# An antibody interface with a dinitrogenase cofactor biosynthesis domain

The target was a bacterial dinitrogenase iron-molybdenum cofactor biosynthesis domain-containing protein, possibly represented here by a single domain. Its site combined helical surfaces with nearby loops and a strand, and was rich in positively charged side chains.

Target sequence: MKIDSTTFGAITIDGTTYQYDVVVRLSGEVVKRKKKLSKNLYGTSHVLSKDEAKFLFEKGCDQVVIGSGQMGNVHLSPQAEAYVKRKGCEVLLRPTPEAIRMFNRSHARRIGLFHVTC

The binder was an antibody Fv of 236 residues, with this starting sequence: VH: EVQLVQSGAEVKKPGESLKISCKGSGYTGTDILYGWVRQMPGKGLEWMGDIELDDSDTTYSEKFKVQVTISADKSISTAYLQWSSLKASDTAMYYCARANEDAFYTDKPPEVYWGQGTLVTVSS VL: DIVMTQTPLSLSVTPGQPASISCRSSQSLVSTLGYNLVHWYLQKPGQSPQLLIYKASDRYSGVPDRFSGSGSGTDFTLKISRVEAEDVGVYYCSQDQKGPITFGQGTKVEIK

Modelled complex:
Amino acid sequence: MKIDSTTFGAITIDGTTYQYDVVVRLSGEVVKRKKKLSKNLYGTSHVLSKDEAKFLFEKGCDQVVIGSGQMGNVHLSPQAEAYVKRKGCEVLLRPTPEAIRMFNRSHARRIGLFHVTC
Amino acid sequence: EVQLVQSGAEVKKPGESLKISCKGSGYTGTDILYGWVRQMPGKGLEWMGDIELDDSDTTYSEKFKVQVTISADKSISTAYLQWSSLKASDTAMYYCARANEDAFYTDKPPEVYWGQGTLVTVSS
Amino acid sequence: DIVMTQTPLSLSVTPGQPASISCRSSQSLVSTLGYNLVHWYLQKPGQSPQLLIYKASDRYSGVPDRFSGSGSGTDFTLKISRVEAEDVGVYYCSQDQKGPITFGQGTKVEIK
């Protein structure tokens, strides 16, 4: 599974272009990010909630790679970071173009969340 | 005043089951984690696993995940550690600890509490 | 699992003298928010562990100022400026940067 590219507002994965934020599962399945889980608590999808971290997490995960957007606007709430780390995942948070390179280079069992709209 | 009170010492034989408890009192708040720590005689501390009180979301150390069951009853603010079949090698002191789940991830001082320990002795 | 390595494993200290304990982690303990997620506990003889220092350098409530912590990343130090008789016990560093929580081997501090 390879993340091919990103532009503002879009990400291309295995030849398919998505025009929304995505989650890449351990299996390689690409699903839409559930922004509402963070917006309902914080009024923004730029602060990842614990509930969204639970949606993101899968048993057996070694790494969660988070693309924080082209401008690096997304971060984890303390509750979300604590949750993911307690479950045994390393958190790698970088602007989305760098996060894509980290995701592609990683040999770990990793999940990706990629913010693409800013 | 926050207190964690663990169930009393146990003397058991190999193959017997056991469930020990850790009851918390004297606090308000949400997002509480209970953790279990083993200390074998003369040895250091080993984290066994933890549980979120509110929804019983449980995390195990790989070493312990098939050996014990961690559970909780939030109506009485109590966490449990349970064996279906004890072994002599389970002889140890078992501590519970409690903290908010985001302890150490914020600027707020953490609230960390430990129980008094439960000695479990397993011998023929 | 993150390995926490303490040195020394035992200290024999004259009362009033300083003591220093080192803890090294196999991985960085810096959170995404910039906190060093290493903590120090004391287990006095016959007692439960008690938190002394959290996030590398912050003293827990009620801990005397003769205890101090320092370090960043992978290398951390606990210092006792003047060891007292009540400081006898086993000191553990721990991390919760990545589950499972792991402890160092412990450092036994004794009065000679």

Antibody residues carry the prefix H: for the heavy chain or L: for the light chain, and residues without a prefix belong to the target. Numbering is sequential along each chain and follows no antibody scheme. All structures and binding outcomes were computed predictions, and none was tested by experiment.

In the starting model, acidic heavy-chain residues paired with Lys50, Lys54, Arg86 and Lys87, while CDR-H3 lay against the helical stretch from Pro78 to Lys85. The light chain met Glu81, Lys85 and the segment from Gly88 to Val91. Each round mutated the parent, meaning the best design up to that point.

## The loops around Glu81 and Lys85

Round 1 changed L:glycine 99 to aspartate, which sharply lowered predicted affinity. In the parent, this CDR-L3 glycine formed a backbone-to-backbone hydrogen bond with Lys85, whereas the mutant could not be placed reliably on the target. Such a bond draws two main chains close together, so there may have been too little room for a charged group that needs water around it.

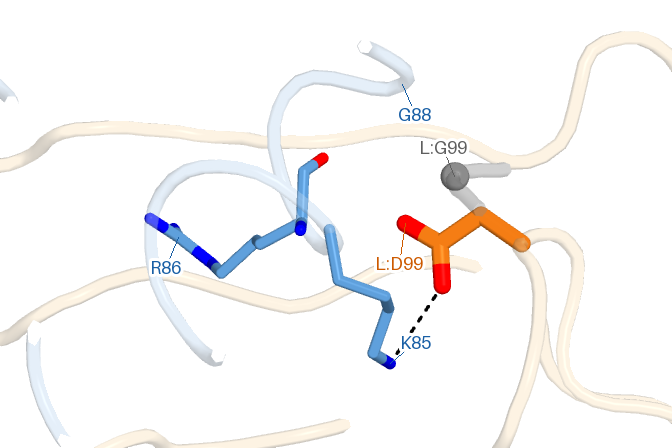
L:glycine 99 to aspartate is shown near Lys85, Arg86 and Gly88, with the old residue in gray, the new side chain in orange and the target residues in blue. These views use one predicted model apiece and draw its polar contacts as dashes; the text counts only contacts that most of the models share.

In round 2, L:serine 31 to isoleucine yielded a binder expected to grip the target far less firmly than the parent. The serine, in CDR-L1, only grazed Glu81 and Lys85, and the mutant had no dependable binding mode. Such faint contacts did not explain the loss, although a branched hydrocarbon replacing a small polar group might have disturbed the loop.

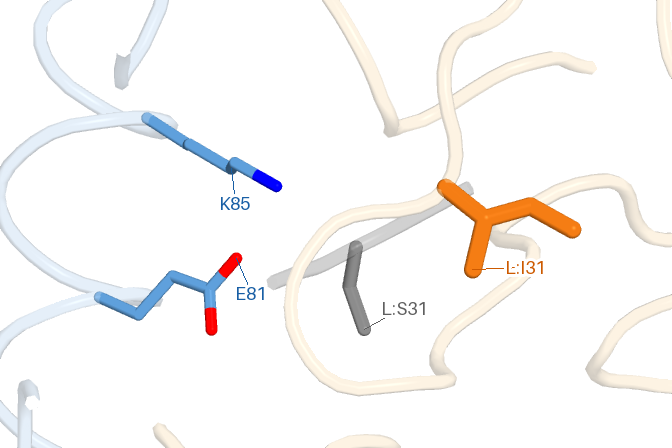
L:serine 31 to isoleucine is shown beside Glu81 and Lys85, with the variant laid onto the earlier design's pose.

For round 3, the model indicated that H:tyrosine 105 to aspartate greatly weakened the interface. The CDR-H3 tyrosine had rested against Pro78, Glu81, Ala82 and Lys85, and with aspartate the antibody's position became uncertain. The short acid probably could not cover this helical surface, and it may also have been repelled by Glu81.

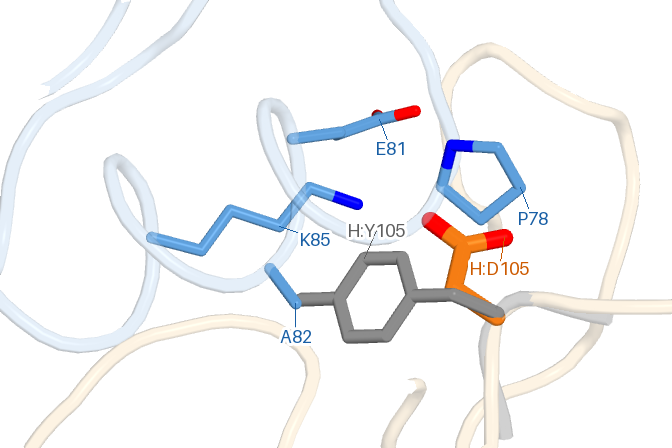
H:tyrosine 105 to aspartate is shown with Pro78, Glu81, Ala82 and Lys85.

With H:leucine 33 to lysine and L:lysine 98 to tyrosine, the round 4 variant ranked far below the parent in predicted binding. The CDR-H1 leucine had touched Arg86, and the CDR-L3 lysine had lain along Gly88 and Cys89. No credible complex emerged. A new positive charge beside Arg86 was a plausible cause, but its effect could not be separated from that of the added ring.

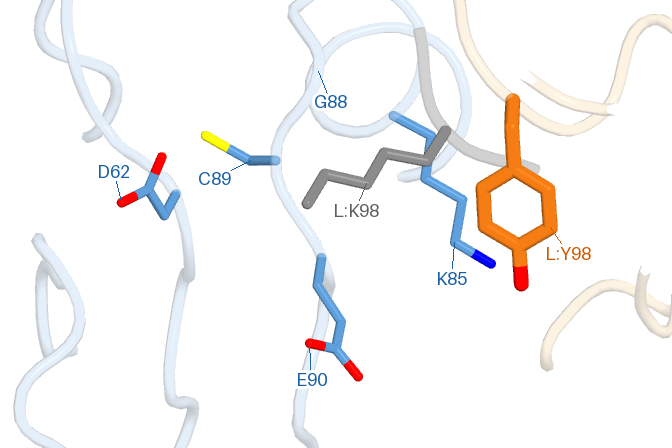
L:lysine 98 to tyrosine is shown near Lys85, Gly88, Cys89 and Glu90.

After L:aspartate 96 to threonine in round 5, computed binding improved greatly. Neither residue at this CDR-L3 position made a lasting contact with the target, so direct contacts offered no explanation. Removing the charge may have favored a loop shape that presented its neighbors well to Lys85. This variant became the parent.

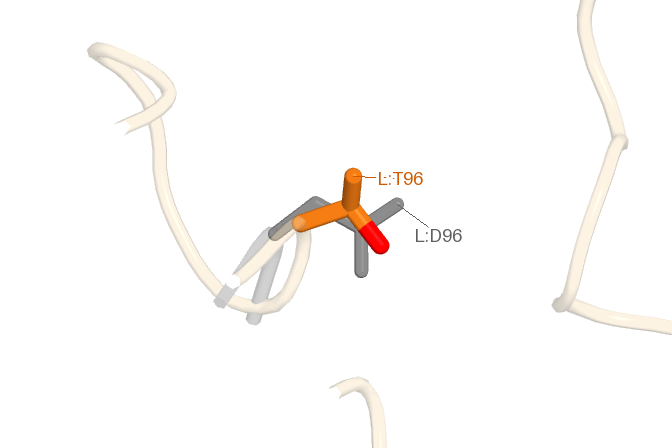
L:aspartate 96 to threonine is shown, with no target residue close enough to be drawn.

Upon mutation of L:serine 31 to aspartate and L:glycine 99 to glutamate in round 6, the complex was predicted to form far less readily. The serine had skimmed Glu81 and Lys85, and the glycine had bonded to the Lys85 backbone, but the variant's contacts could not be assigned. Both positions had already responded poorly to larger residues, so crowding at either was possible, as was repulsion between the new aspartate and Glu81.

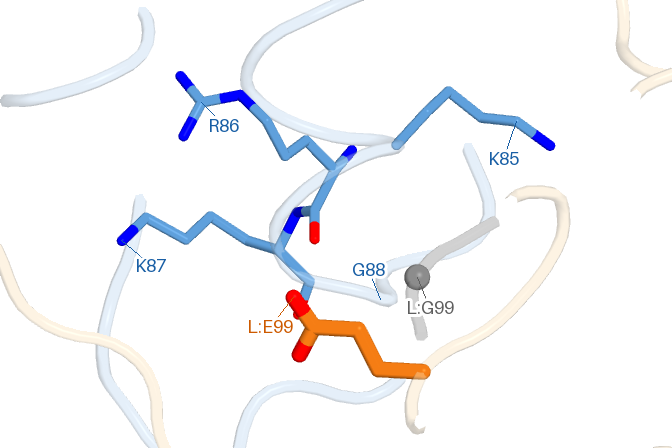
L:glycine 99 to glutamate is shown with Lys85, Arg86, Lys87 and Gly88.

## The surroundings of Arg86

Round 7 combined H:leucine 33 to valine, H:tyrosine 34 to phenylalanine and H:threonine 58 to glutamate, which left predicted affinity about the same. Valine preserved the nonpolar contact with Arg86, and neither aromatic residue at H:34 engaged the target steadily. In CDR-H2, H:58 kept its hydrogen bond to Lys87, presumably because that bond used the antibody's backbone. H:Glu101 also gained a contact with Gln79, but the parent was retained.

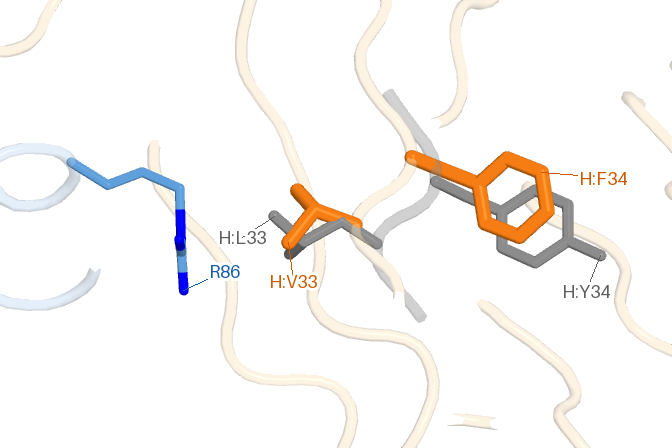
H:leucine 33 to valine and H:tyrosine 34 to phenylalanine are shown with Arg86.

In round 8, H:aspartate 57 to arginine with L:glycine 99 to serine gave a binder predicted to hold the target much less firmly. In this parent, the CDR-H2 aspartate formed salt bridges with Lys54 and Lys87, and the glycine bonded to Lys85. The variant found no convincing orientation. Reversing a charge between lysines seemed likely to cause repulsion, although the serine could also have contributed.

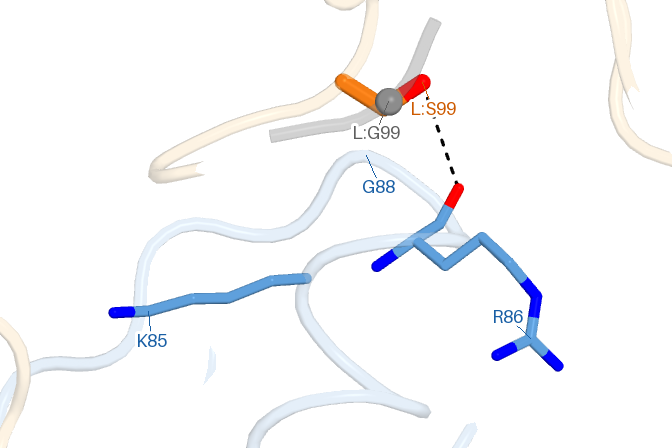
L:glycine 99 to serine is shown near Lys85, Arg86 and Gly88.

In round 9, the model suggested that H:tyrosine 105 to leucine together with L:glycine 99 to alanine strengthened the interface. Leucine gave up the contact with Lys85 but still covered Pro78, Glu81 and Ala82, so an aromatic ring appeared unnecessary there. Alanine kept the backbone bond to Lys85 and, with only an added methyl group, reached Arg86.

The nearby contacts also shifted. H:Asp57 exchanged its salt bridge to Lys54 for a salt bridge and a backbone hydrogen bond to Arg86, H:Thr59 settled against Arg86, and H:Glu52 lost its bridges to Lys54 and Arg86. This round could not divide the credit between the mutations, and both passed into the new parent.

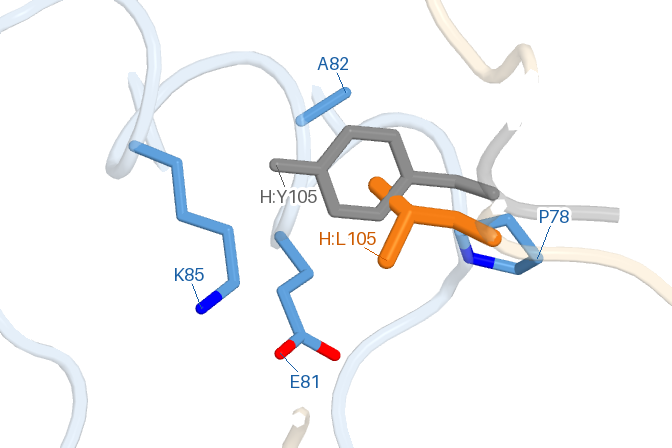
H:tyrosine 105 to leucine is shown with Pro78, Glu81, Ala82 and Lys85.

With H:aspartate 50 to threonine, the round 10 variant ranked alongside the parent in predicted binding. The CDR-H2 aspartate had pressed against Arg86 in a salt bridge, whereas threonine hardly reached it. H:Asp57 and H:Thr59 also lost their hold on Arg86, but H:Glu52 now lay against the arginine and paired with its charge. One acid apparently stood in for another. The mutation was not carried forward.

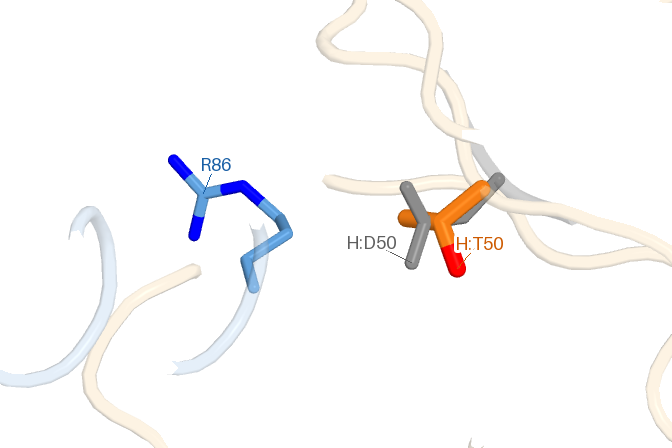
H:aspartate 50 to threonine is shown beside Arg86.

## The heavy chain facing Lys50, Arg86 and Lys87

Round 11 introduced H:threonine 59 to tyrosine, H:glutamate 101 to aspartate and L:lysine 98 to glycine, after which modelled binding was greatly reduced. In the parent, the threonine touched Arg86, the CDR-H3 glutamate formed a salt bridge with Lys50, and the lysine rested on Gly88. No reliable arrangement was obtained for the variant. Added bulk, a shorter acidic reach or a more flexible CDR-L3 could each have been responsible.

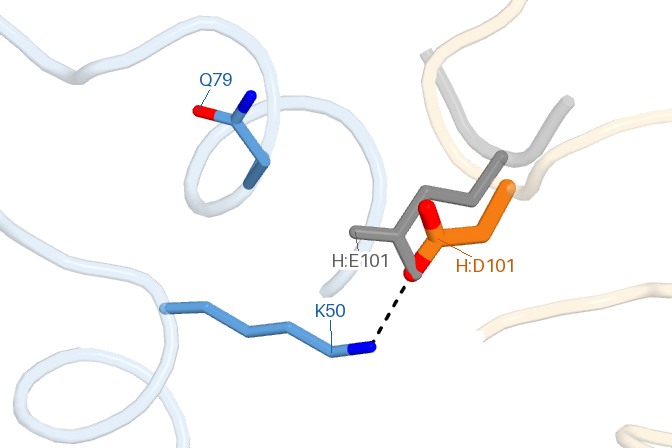
H:glutamate 101 to aspartate is shown with Lys50 and Gln79.

When round 12 changed H:leucine 33, H:aspartate 57 and H:threonine 59 each to glutamate, the complex was expected to form much less readily. All the original residues had contacted Arg86, with the aspartate also pairing with Lys87, and the variant's placement was unresolved. Although acids complement a basic surface in principle, these joined an already acidic region, where they may have repelled one another and spoiled the close fit around Arg86.

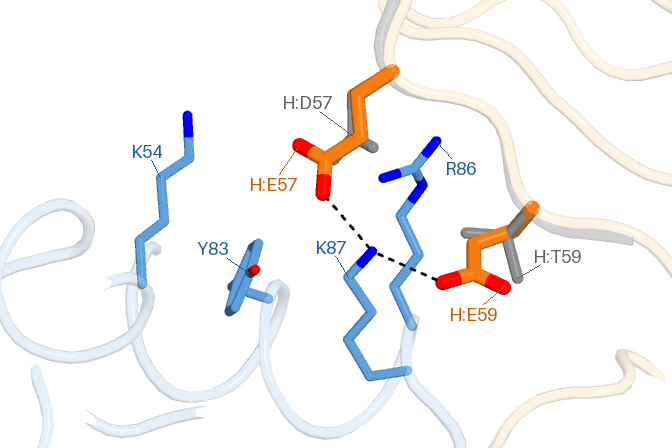
H:aspartate 57 to glutamate and H:threonine 59 to glutamate are shown with Lys54, Tyr83, Arg86 and Lys87.

Round 13 changed only H:threonine 59 to tyrosine, and this lowered predicted affinity steeply. The new CDR-H2 ring lay against both Arg86 and Lys87, where threonine had rested on Arg86, so the contacts alone did not account for the decline. The larger side chain may have strained the surrounding fit. This mutation could have sufficed for the loss in round 11, although that did not clear its partners there.

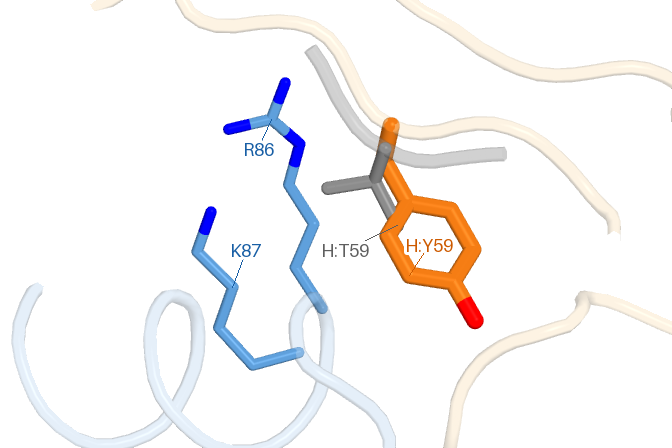
H:threonine 59 to tyrosine is shown beside Arg86 and Lys87.

## The center and rim of the site

In round 14, H:aspartate 31 to glutamate, L:leucine 33 to isoleucine and L:isoleucine 101 to phenylalanine yielded a binder predicted to grip more firmly than the parent. In CDR-H1, the aspartate's salt bridge with Lys50 gave way to a glancing contact with Gln79. In CDR-L1, isoleucine merely brushed Glu81, as leucine had.

The CDR-L3 phenylalanine, however, reached Arg86 from a position that had lacked a stable target contact. Aromatic rings associate favorably with arginine, which made this the most plausible source of the gain, though it was never tested alone. All three mutations entered the parent.

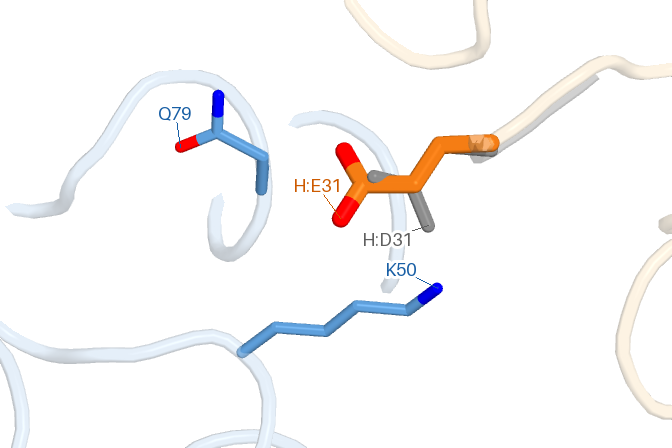
H:aspartate 31 to glutamate is shown with Lys50 and Gln79.

According to the model, H:leucine 33 to glutamine, H:isoleucine 51 to glutamine and L:alanine 99 to valine severely weakened the interface in round 15. The leucine and alanine had both leaned on Arg86, the CDR-H2 isoleucine had just reached it, and the alanine had also bonded to Lys85. The variant gave no trustworthy complex. The glutamines may have disrupted nonpolar packing, or the branched valine may have forced the backbones apart.

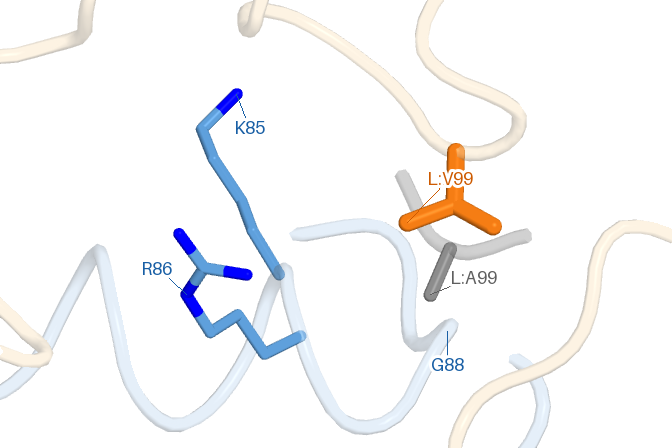
L:alanine 99 to valine is shown near Lys85, Arg86 and Gly88.

With L:alanine 99 to glycine, the round 16 variant ranked below the parent in predicted binding. The backbone bond to Lys85 survived, but the contact with Arg86 disappeared. This reversal isolated the methyl group and supported a contribution from alanine in round 9, whether through packing or through a stiffer loop. The alanine was kept.

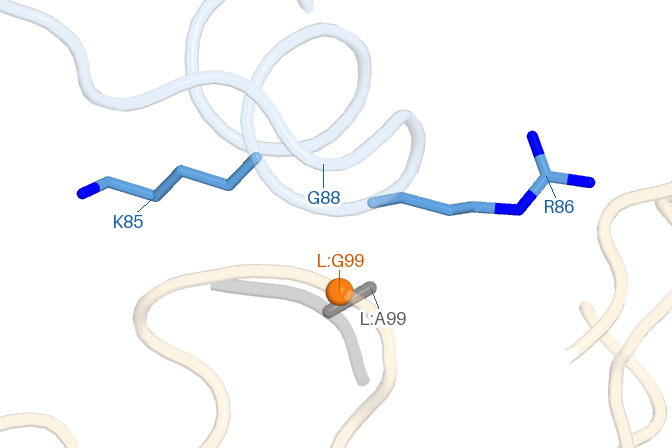
L:alanine 99 to glycine is shown with Lys85, Arg86 and Gly88.

After H:aspartate 57 to methionine and H:threonine 58 to tyrosine in round 17, computed binding fell markedly. Methionine found a contact with Tyr83, but the aspartate's salt bridges to Arg86 and Lys87 were gone, as was its backbone hydrogen bond to Arg86. Position H:58 made only marginal contact before and after. The lost charge pairing seemed the likelier cause, although the mutations were not separated, and the parent stood.

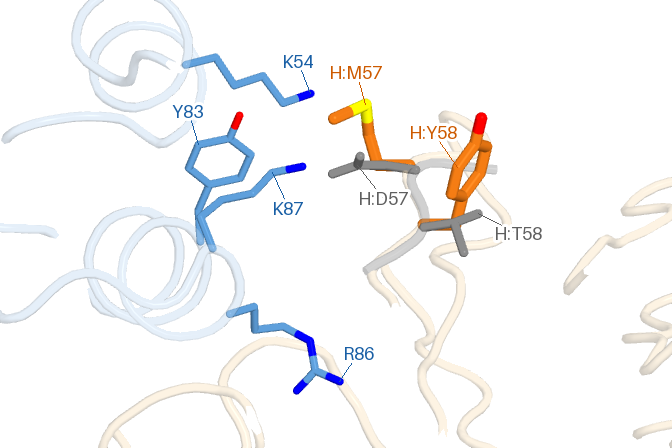
H:aspartate 57 to methionine and H:threonine 58 to tyrosine are shown with Lys54, Tyr83, Arg86 and Lys87.

## The interface as a whole

The best design overall came from round 14: VH: EVQLVQSGAEVKKPGESLKISCKGSGYTGTEILYGWVRQMPGKGLEWMGDIELDDSDTTYSEKFKVQVTISADKSISTAYLQWSSLKASDTAMYYCARANEDAFLTDKPPEVYWGQGTLVTVSS VL: DIVMTQTPLSLSVTPGQPASISCRSSQSLVSTIGYNLVHWYLQKPGQSPQLLIYKASDRYSGVPDRFSGSGSGTDFTLKISRVEAEDVGVYYCSQTQKAPFTFGQGTKVEIK

It carried H:aspartate 31 to glutamate, H:tyrosine 105 to leucine, L:leucine 33 to isoleucine, L:aspartate 96 to threonine, L:glycine 99 to alanine and L:isoleucine 101 to phenylalanine. Its predicted binding ranked far above that of the start, and its interface was modelled with confidence, although the framework residue H:Lys65 lay near the like charge of Lys59.

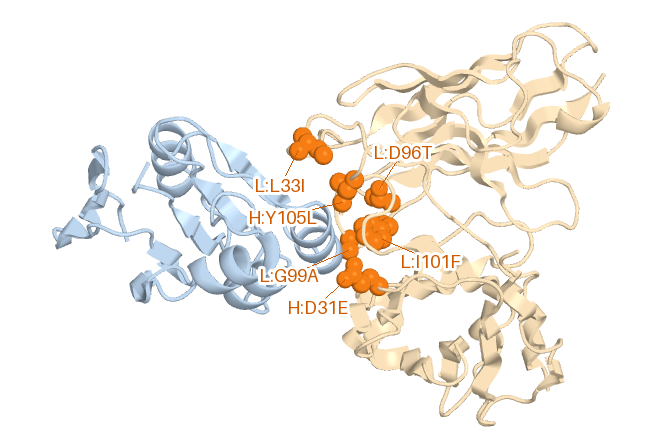
The whole final complex is shown with the target in pale blue, the binder in pale orange and the side chains that differ from the start as orange spheres.

The predictions favored a binder that surrounded Arg86 with both packing groups and acids. H:Leu33, H:Thr59, L:Ala99 and L:Phe101 supplied the packing, with valine also accepted at H:33. H:Asp57 paired with Arg86 and Lys87, while the salt bridge from H:Asp50 to Arg86 appeared replaceable. Farther out, H:Glu52 and H:Glu101 met Lys50, and H:Asp55 met Lys54.

Along the helix, the favored designs placed a sizable hydrophobic residue, leucine or tyrosine, at H:105 over Pro78 and Ala82. They held Glu81 through hydrogen bonds from L:Thr32, and Lys85 through L:Gln97 and the backbone of L:99, where alanine was preferred to glycine. They also kept a small serine at L:31 and strongly preferred threonine to aspartate at L:96, despite little or no target contact at either position.

The clearest choices to avoid were aspartate at L:99 or H:105, isoleucine at L:31 and tyrosine at H:59. Polar or charged residues at H:33, replacements for H:Asp57 and other residues larger than alanine at L:99 were also suspect, though they appeared only in combinations. Overall, the predictions favored well-placed acids and closely fitted nonpolar groups over simply adding negative charge or bulk to face this basic site.